Target, DUF1413 domain-containing protein: MFEELRAIIAQKVNELEVGSRFNIRDLLGEDWPDGQGAARQLGRDFRANLRDFPEVEDEGKDGENLRWYRRT

Starting antibody Fv, numbered sequentially along each chain: VH: EVKLVESGGGLVKPGGSLKLSCAASGFTFSFYAMSWVRQTADKRLEWVASIRWTGTAFYSGSVKGRFTISRDIARNILYLQMSSLRSEDTAMYYCARFQGFPSGLNHWGQGTLVTVSS VL: DVVVTQTPLSLPVSLGDQASISCRSSEVVDQYNGQYDLEWYLQKPGQSPKLLIYKASNRHPGVPDRFSGSGSGTDFTLKISRVEAEDLGVYYCFDRRKGSRKFGGGTKLEIK

A model of the two together, with the target as the first chain:
């Protein structure tokens, strides 16, 4: 799943304005996986591979348990 | 510049078939979900069908089983194959690109007119 | 099936008036983390629809700050604080739920 979406994620991150905050569900929109397990795994895989996205900073989870990132 | 151009509309008799095309340019076509939305003469908008980057398609109940959304990634073309056409399918058909952030149908074509009449 | 009802169907205004358009879905609109999958579109005469508001309350880039969206659950509102001539046209809300999606019936904003 994540490897199939890697190029898509990179393109969508590149389109964000510098300084914007985002979460992976909103970034993918219609392409966000339907199953909870697949969705959680995609979120984990993106976070585990942040070294491949030098323009992204992890900002941690909010009070709604949603993980945020920043385009730098 | 994102550009979407629909074609293939025309006059067809009830029970007939028609295939619409949407030529896309200015973006990586395979990375975006795409939709068909139609507008009837009374200006009502109806979502018709969508296709995700995976090629997974989904349809409104009014067209399911009669219409097929598909795409040619190599040529950057979105299609709508319509069959068993009815008078209530008469509408301007738009193709639109979905974007997740900002969320929505953020680019639309000019539309192509389909008229179903005896 | 979901039914999406917009009111009013026609909204005559004078330039500079505030306008308010209601959108009600027959079922709670899909949401994630308090963000509803409900959009507002404007179709000006002779044009295709354009995205105006996304996630119920966020303006699409380039949309003037006189436009605001609000609401939750089943009831949503679009407000225009000071109507200008360029705002005339038909406004549609869109309940963009998974599997089934419905536009509201439209609200024509016109000069009285």
């Amino acid at each position: 799943m994540f490897e199939e979406l890697r190029a898509i994620i990179a393109q969508k991150v590149n389109e964000l304005e510098v300084g914007s905050r985002f979460n992976i569900r909103d970034l993918l929109g219609e392409d966000w996986p339907d199953g909870q397990g697949a969705a959680r795994q995609l979120g984990r895989d993106f976070r585990a591979n942040l070294r491949d996205f030098p323009e992204v900073e992890d900002e941690g989870k909010d009070g709604e348990n949603l993980r945020w990132y920043r385009r730098t | 510049e994102v550009k979407l151009v629909e074609s293939g509309g025309g006059l067809v008799k009830p029970g007939g078939s028609l295939k619409l095309s949407c030529a896309a340019s200015g973006f990586t076509f395979s990375f975006y979900a795409m939709s068909w939305v139609r507008q009837t003469a009374d200006k009502r908008l109806e979502w018709v069908a969508s296709i995700r980057w995976t090629g997974t398609a989904f349809y409104s109940g009014s067209v399911k089983g009669r219409f097929t959304i598909s795409r040619d990634i190599a040529r950057n073309i979105l299609y709508l194959q319509m069959s068993s056409l009815r008078s209530e399918d008469t509408a301007m058909y738009y193709c639109a690109r979905f974007q997740g952030f900002p969320s929505g149908l953020n680019h639309w074509g000019q539309g192509t007119l389909v008229t179903v009449s005896s | 099936d979901v039914v999406v009802t917009q009111t009013p169907l026609s909204l005559p205004v004078s330039l500079g008036d505030q306008a308010s358009i209601s959108c009600r879905s027959s079922e709670v609109v899909d949401q994630y983390n308090g963000q509803y999958d409900l959009e507002w579109y404007l179709q000006k005469p002779g044009q295709s629809p354009k995205l105006l508001i996304y996630k119920a309350s966020n303006r699409h880039p380039g949309v003037p700050d006189r436009f605001s969206g609000s609401g939750s659950g089943t009831d949503f509102t679009l407000k225009i604080s000071r109507v200008e001539a360029e705002d005339l046209g038909v406004y549609y809300c869109f309940d963009r739920r998974k599997g089934s999606r419905k536009f509201g019936g439209g609200t024509k904003l016109e000069i009285k």

All structures and binding effects described here are predicted by computation, and none was measured.

## Variant 1

What happens when VH R52Y and VL R96H are made together?

Result: The pair is predicted to diminish binding. In the template, the starting design, VH Arg52 hydrogen-bonds to the backbone of target Glu30 and Trp32 and forms a salt bridge with Asp34, while VL Arg96 pairs with target Glu30. The variant cannot be placed reliably, but removing positive charge beside this acidic loop is a plausible cost.

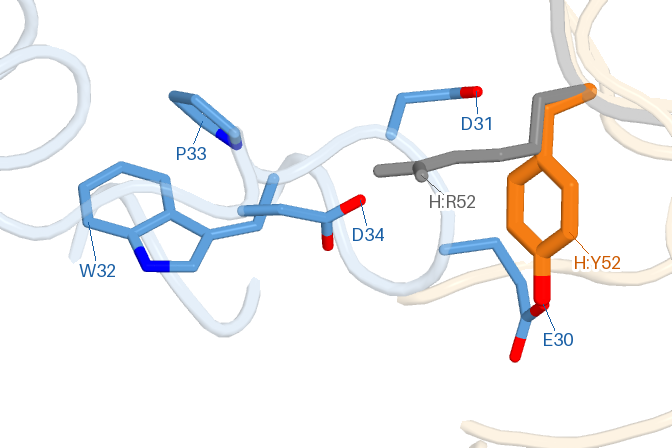
VH R52Y, laid onto the earlier design's pose near target Glu30, Trp32 and Asp34, with the old side chain gray, the new one orange and target residues blue. Throughout, dashed lines are the polar contacts of just the one model drawn; a bond that most other predictions lack is treated as absent in the text.

## Variant 2

How does VH F31S fare alongside VH Y32K?

Result: This variant comes out behind in the prediction. VH Phe31 rests against target Ala7, Ile8 and Gln11, and VH Tyr32 hydrogen-bonds to target Glu15. The new binding geometry is uncertain, though losing both rings probably leaves this helix less well covered.

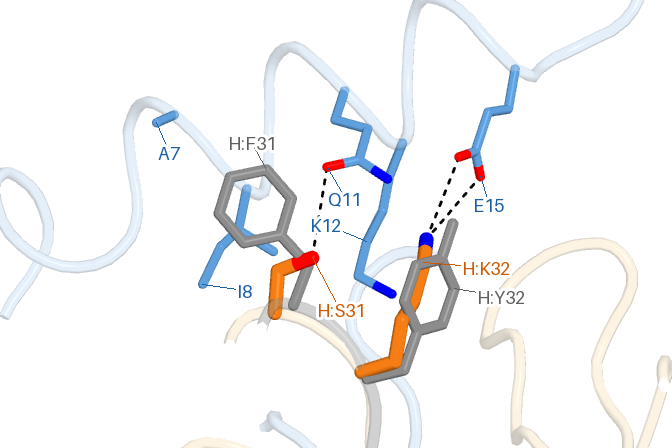
VH F31S and Y32K beside target Ala7, Ile8, Gln11 and Glu15.

## Variant 3

What is the effect of VH R52M alone?

Result: It is predicted to be harmful. Methionine is long and flexible but lacks the charged, hydrogen-donating tip that VH Arg52 offers target Glu30, Trp32 and Asp34. No dependable pose emerges, so that explanation rests on the original contacts.

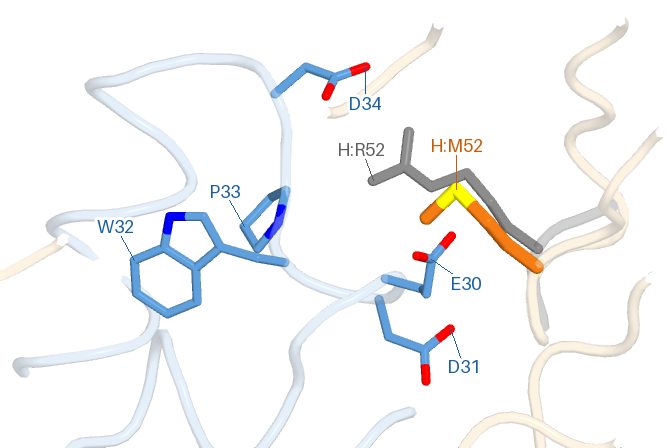
VH R52M near target Glu30, Trp32 and Asp34.

## Variant 4

What does VH G100R do in CDR-H3?

Result: The variant is inferior by the score. VH Gly100 only grazes target Asp26, Leu27 and Gly29. Arginine may crowd this spot or disturb a loop shape that needs glycine, but the model is too uncertain to tell.

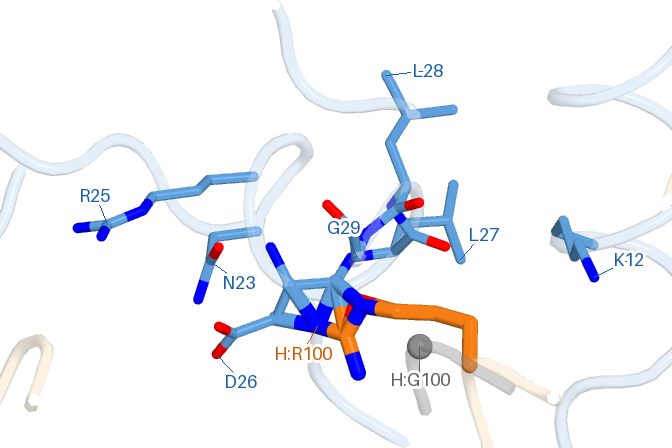
VH G100R beside target Asp26, Leu27 and Gly29.

## Variant 5

What follows from combining VH Y32I with VL N33P?

Result: Binding is predicted to diminish. VH Tyr32 hydrogen-bonds to target Glu15, and VL Asn33 hydrogen-bonds to target Asp62 while touching Glu64 and Leu66. Neither new side chain can make such bonds, although the variant's own contacts remain unresolved.

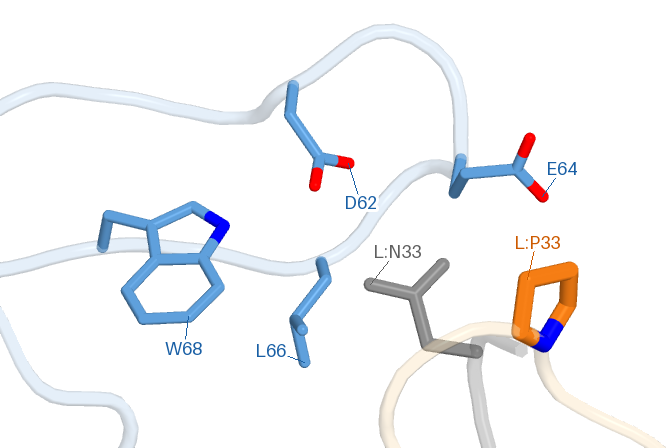
VL N33P, laid onto the earlier design's pose near target Asp62, Glu64 and Leu66.

## Variant 6

How does the interface respond to VH F101I?

Result: The replacement is predicted to boost binding greatly. VH Phe101 lies against target Leu16 and Asp26, and isoleucine keeps these partners while also reaching Phe22 and Leu27. A compact, branched side chain seems to fit this largely hydrophobic patch better than a flat ring. This variant becomes the template.

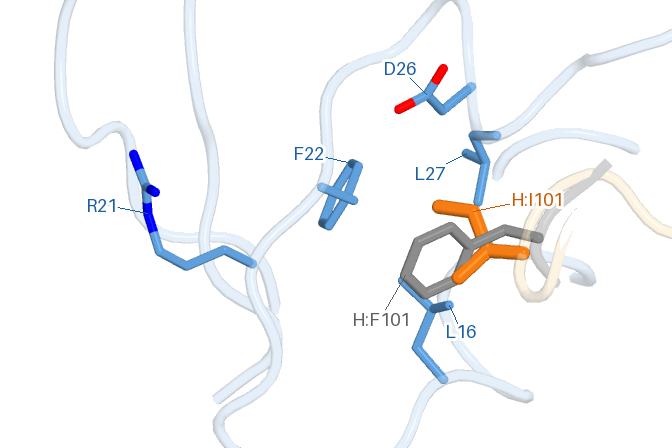
VH F101I among target Leu16, Phe22, Asp26 and Leu27.

## Variant 7

What comes of VH F31I together with VL Y32P?

Result: The variant comes out far behind in the prediction. VH Ile31 retains target Ile8 and Gln11, gives up Ala7, and gains packing and a backbone hydrogen bond with Lys12. VL Pro32 loses tyrosine's hold on target Arg25 and Leu66, and neighboring VL Asn33 also leaves Leu66. This loosened VL loop may be the main cost, but neither replacement is tested alone.

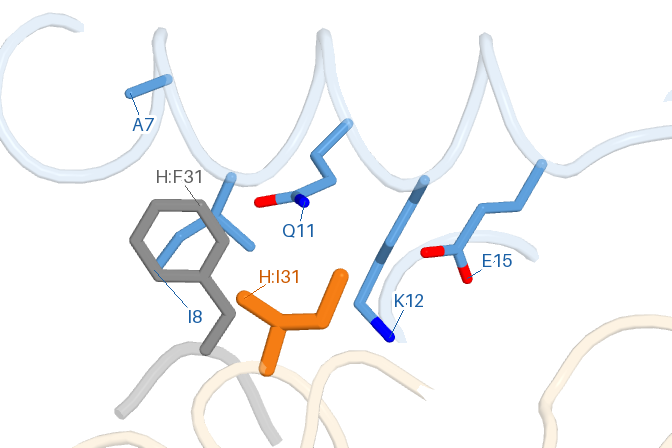
VH F31I against target Ala7, Ile8, Gln11 and Lys12.

## Variant 8

How do VH W53Y and VH F58Y perform as a pair?

Result: They are superior by the score, and both enter the template. VH Tyr53 preserves tryptophan's packing on target Leu5, Ile8 and Asp31 and its backbone hydrogen bond to Asp31, but no longer packs against Glu4. VH Phe58 only brushes target Glu30, and tyrosine there has no steady partner in this model. These contacts do not explain the gain.

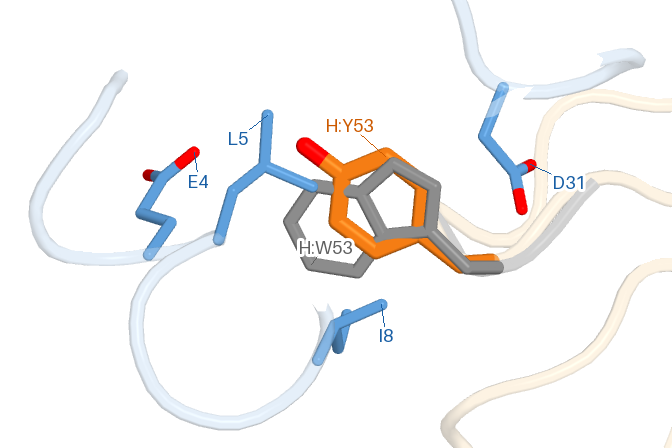
VH W53Y beside target Glu4, Leu5, Ile8 and Asp31.

## Variant 9

What happens with VH F98Y plus VL R96F?

Result: The combination is predicted to be very harmful. VH Tyr98 still lies against target Glu30, as phenylalanine does, and adds Gly29. VL Phe96 also touches target Glu30 but cannot reproduce arginine's salt bridge. Leaving that carboxylate with less countercharge is a likely cause, though the added hydroxyl could contribute.

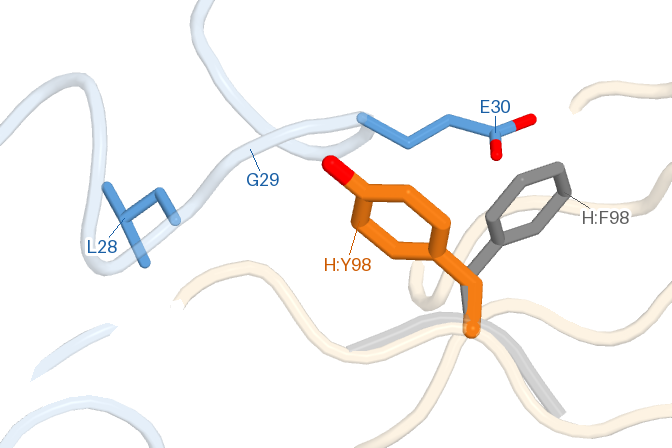
VH F98Y near target Gly29 and Glu30.

## Variant 10

What is the outcome of VH R52L with VH Y58H?

Result: Predicted binding diminishes. VH Leu52 merely rests on target Glu30, giving up arginine's bonds to the loop backbone and Asp34. VH position 58 has no steady contact before or after. New interactions elsewhere, including a salt bridge from VL Asp37 to target Arg25, apparently fail to compensate.

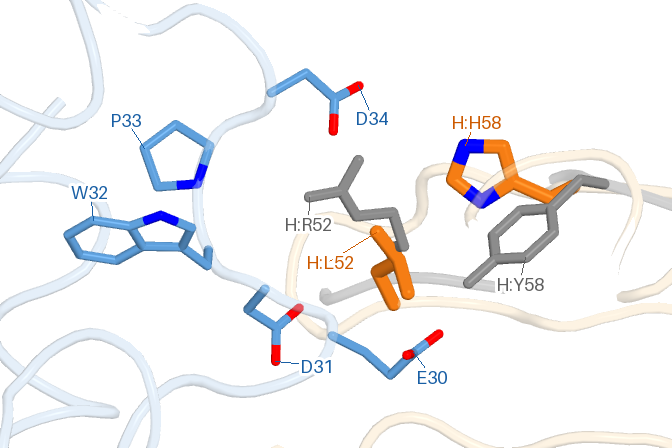
VH R52L and Y58H, with target Glu30, Asp31, Trp32 and Asp34.

## Variant 11

How does VH G100L compare with the template?

Result: It is markedly inferior by the score. Glycine's light contact with target Asp26, Leu27 and Gly29 gives way to a model with no trustworthy pose. Since both charged and hydrophobic replacements fare poorly, limited room or backbone shape probably matters more here than polarity.

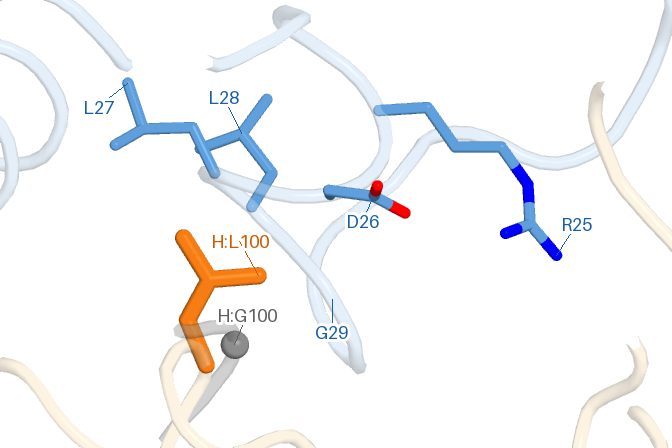
VH G100L near target Asp26, Leu27 and Gly29.

## Variant 12

What do VH T54S and VL R101H do together?

Result: They are predicted to be helpful, and the template takes both. VH position 54 has no lasting target contact with either residue. VL His101 exchanges arginine's salt bridge to target Glu30 for a hydrogen bond, VL Arg96 gains packing against Glu30, and VH Tyr32 gains a hydrogen bond to target Gln11. Histidine may ease crowding of positive charges around the glutamate, but the credit belongs to the pair.

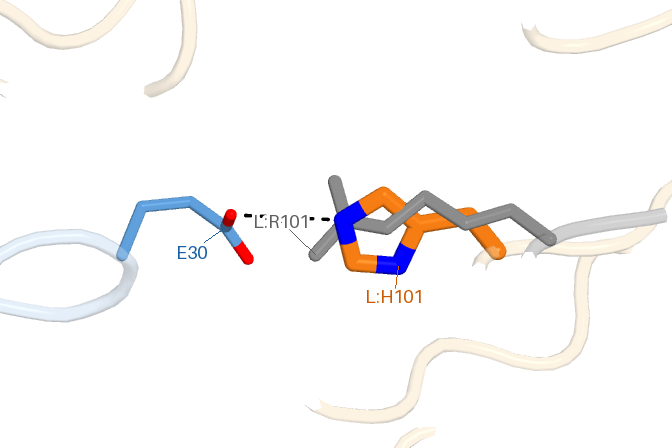
VL R101H beside target Glu30.

## Variant 13

How does VH T28S fare with VH Y53R?

Result: The prediction puts this variant far behind. VH Ser28 keeps threonine's hydrogen bond to target Gln11. VH Arg53 retains the contacts with target Leu5, Ile8 and Asp31 but loses the bond to Glu4 that tyrosine makes in the current template. Bonds from VH Tyr32 to target Gln11 and from VH Tyr58 to target Asp34 also disappear. A ring may suit the hydrophobic helix face better than a flexible, charged chain.

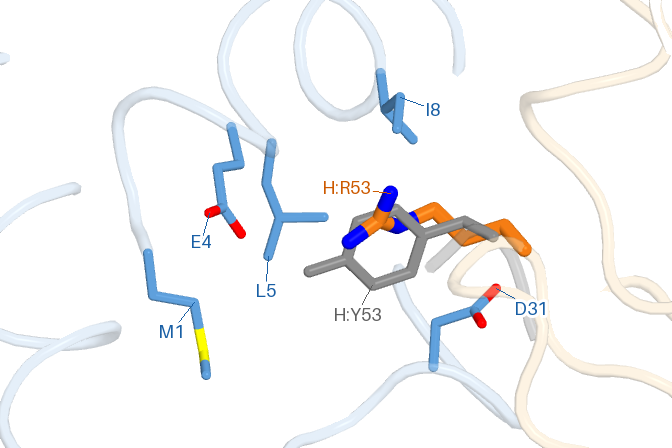
VH Y53R near target Glu4, Leu5, Ile8 and Asp31.

## Variant 14

What is the effect of VH F98E combined with VL Y32D?

Result: Binding is predicted to diminish sharply. VH Glu98 puts a negative charge against target Glu30, where phenylalanine offers neutral packing. VL Asp32 turns tyrosine's packing on target Arg25 into a salt bridge and still touches Leu66, though VL Asn33 loses that leucine. Repulsion and poorer packing plausibly outweigh the new ion pair.

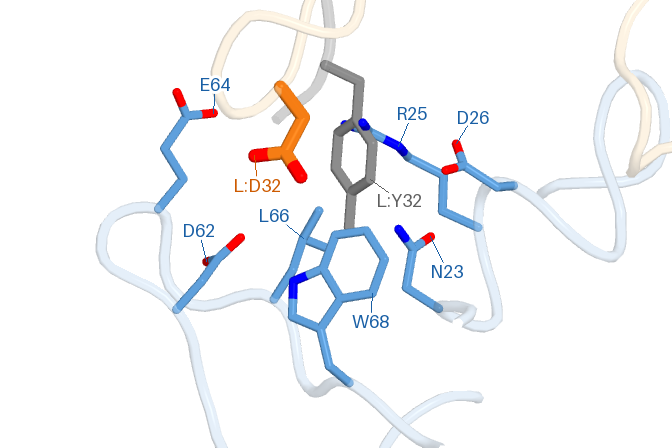
VL Y32D near target Arg25 and Leu66.

## Variant 15

What follows from VH T28S and VH F98L?

Result: The pair is inferior by the score. VH Ser28 now only skims target Gln11, losing the hydrogen bond. VH Leu98 still contacts target Glu30, but VH Ala33 and VL Arg96 stop packing against it. Phenylalanine may help organize the site around this glutamate, although its role is not isolated.

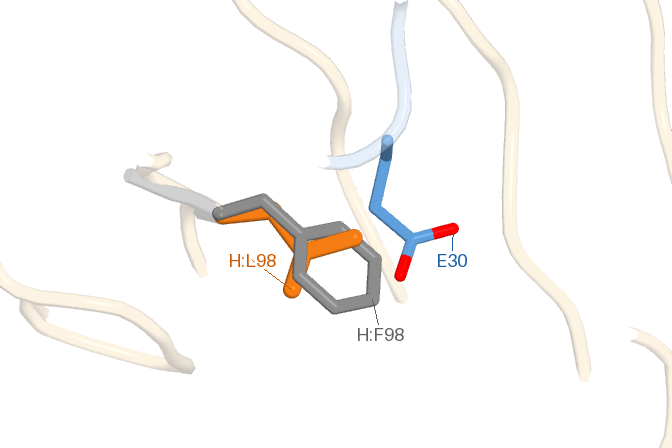
VH F98L beside target Glu30.

## Variant 16

How does VH Y32K behave alongside VH Y53N?

Result: The model rates this variant as very harmful to binding. In the template, VH Tyr32 hydrogen-bonds to target Gln11 and Glu15 and leans on Lys12, while VH Tyr53 engages target Glu4, Leu5, Ile8 and Asp31. The variant's placement is unreliable, but both replacements remove a ring that combines packing with hydrogen bonding.

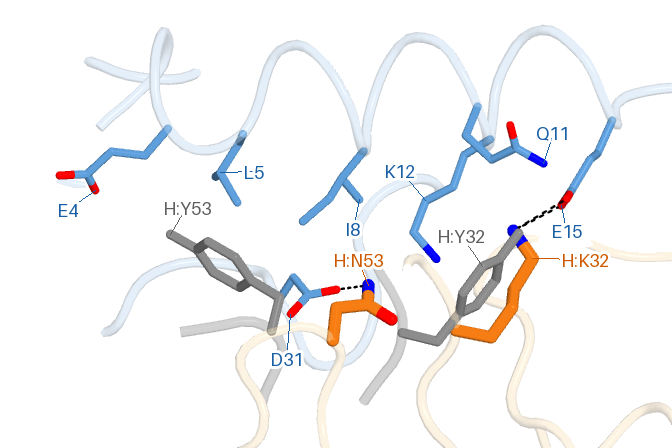
VH Y53N and Y32K along target Glu4, Ile8, Gln11, Glu15 and Asp31.

## Variant 17

What does VH R52Y do on its own?

Result: It comes out far behind in the prediction. VH Tyr52 packs against and hydrogen-bonds to target Glu30, but loses arginine's links to the Trp32 backbone and Asp34. VH Tyr32 and Tyr53 also lose their bonds to target Gln11 and Glu4, respectively. As with methionine and leucine, a neutral side chain seems unable to hold this acidic loop as arginine does.

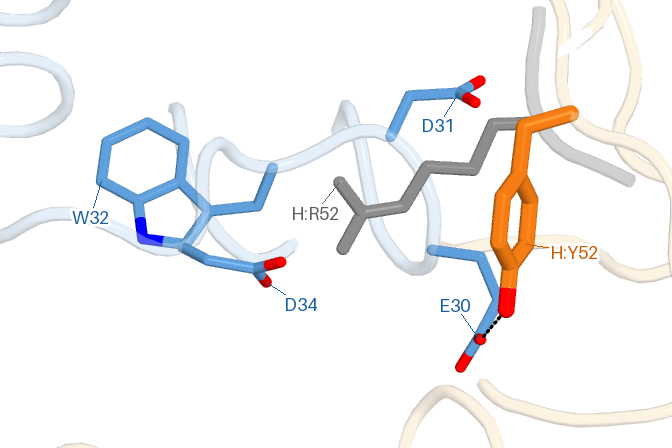
VH R52Y near target Glu30, Trp32 and Asp34.

## The final design

Variant 12 is the best overall, carrying VH W53Y, T54S, F58Y and F101I with VL R101H. It is far superior to the start by the score, and its interface is predicted with confidence.

Final sequence: VH: EVKLVESGGGLVKPGGSLKLSCAASGFTFSFYAMSWVRQTADKRLEWVASIRYSGTAYYSGSVKGRFTISRDIARNILYLQMSSLRSEDTAMYYCARFQGIPSGLNHWGQGTLVTVSS VL: DVVVTQTPLSLPVSLGDQASISCRSSEVVDQYNGQYDLEWYLQKPGQSPKLLIYKASNRHPGVPDRFSGSGSGTDFTLKISRVEAEDLGVYYCFDRRKGSHKFGGGTKLEIK

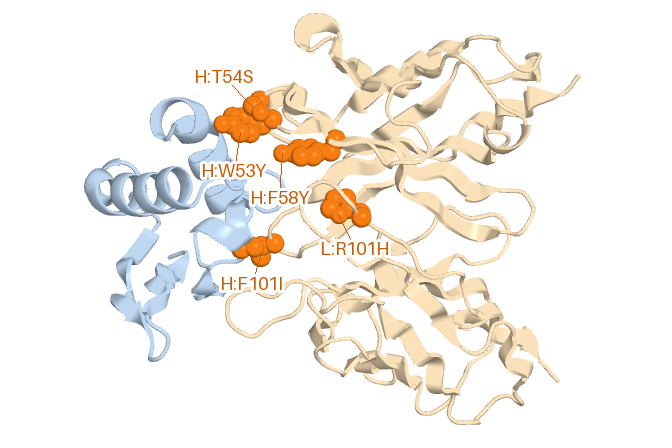
The final complex, with the target pale blue, the binder pale orange and side chains that differ from the start as orange spheres.

## What the predictions favor

The target's acidic loop favors positive charge and hydrogen-bond donors. VH Arg52 has the strongest support, spanning the backbone of target Glu30 and Trp32 and the Asp34 side chain. VL Arg96, VL His101 and VH Phe98 surround target Glu30, while VL Lys98 and VH Tyr58 meet target Asp34. Arginine is not needed everywhere, as histidine at VL position 101 shows.

Along the target helix from Glu4 to Glu15, the predictions favor aromatic residues at VH positions 31, 32 and 53, with the tyrosines also supplying hydrogen bonds. This evidence comes from paired replacements. The patch around target Leu16 and Leu27 prefers branched, hydrophobic VH Ile101, the only gain traced to a single replacement. Nearby, VL Tyr32 covers target Arg25 and Leu66, and VL Lys55 pairs with target Asp26.

The predictions argue against neutral replacements for VH Arg52 and bulky ones for VH Gly100. More tentatively, they disfavor losing VL Arg96, putting an acid next to target Glu30, and placing proline at VL position 32 or 33.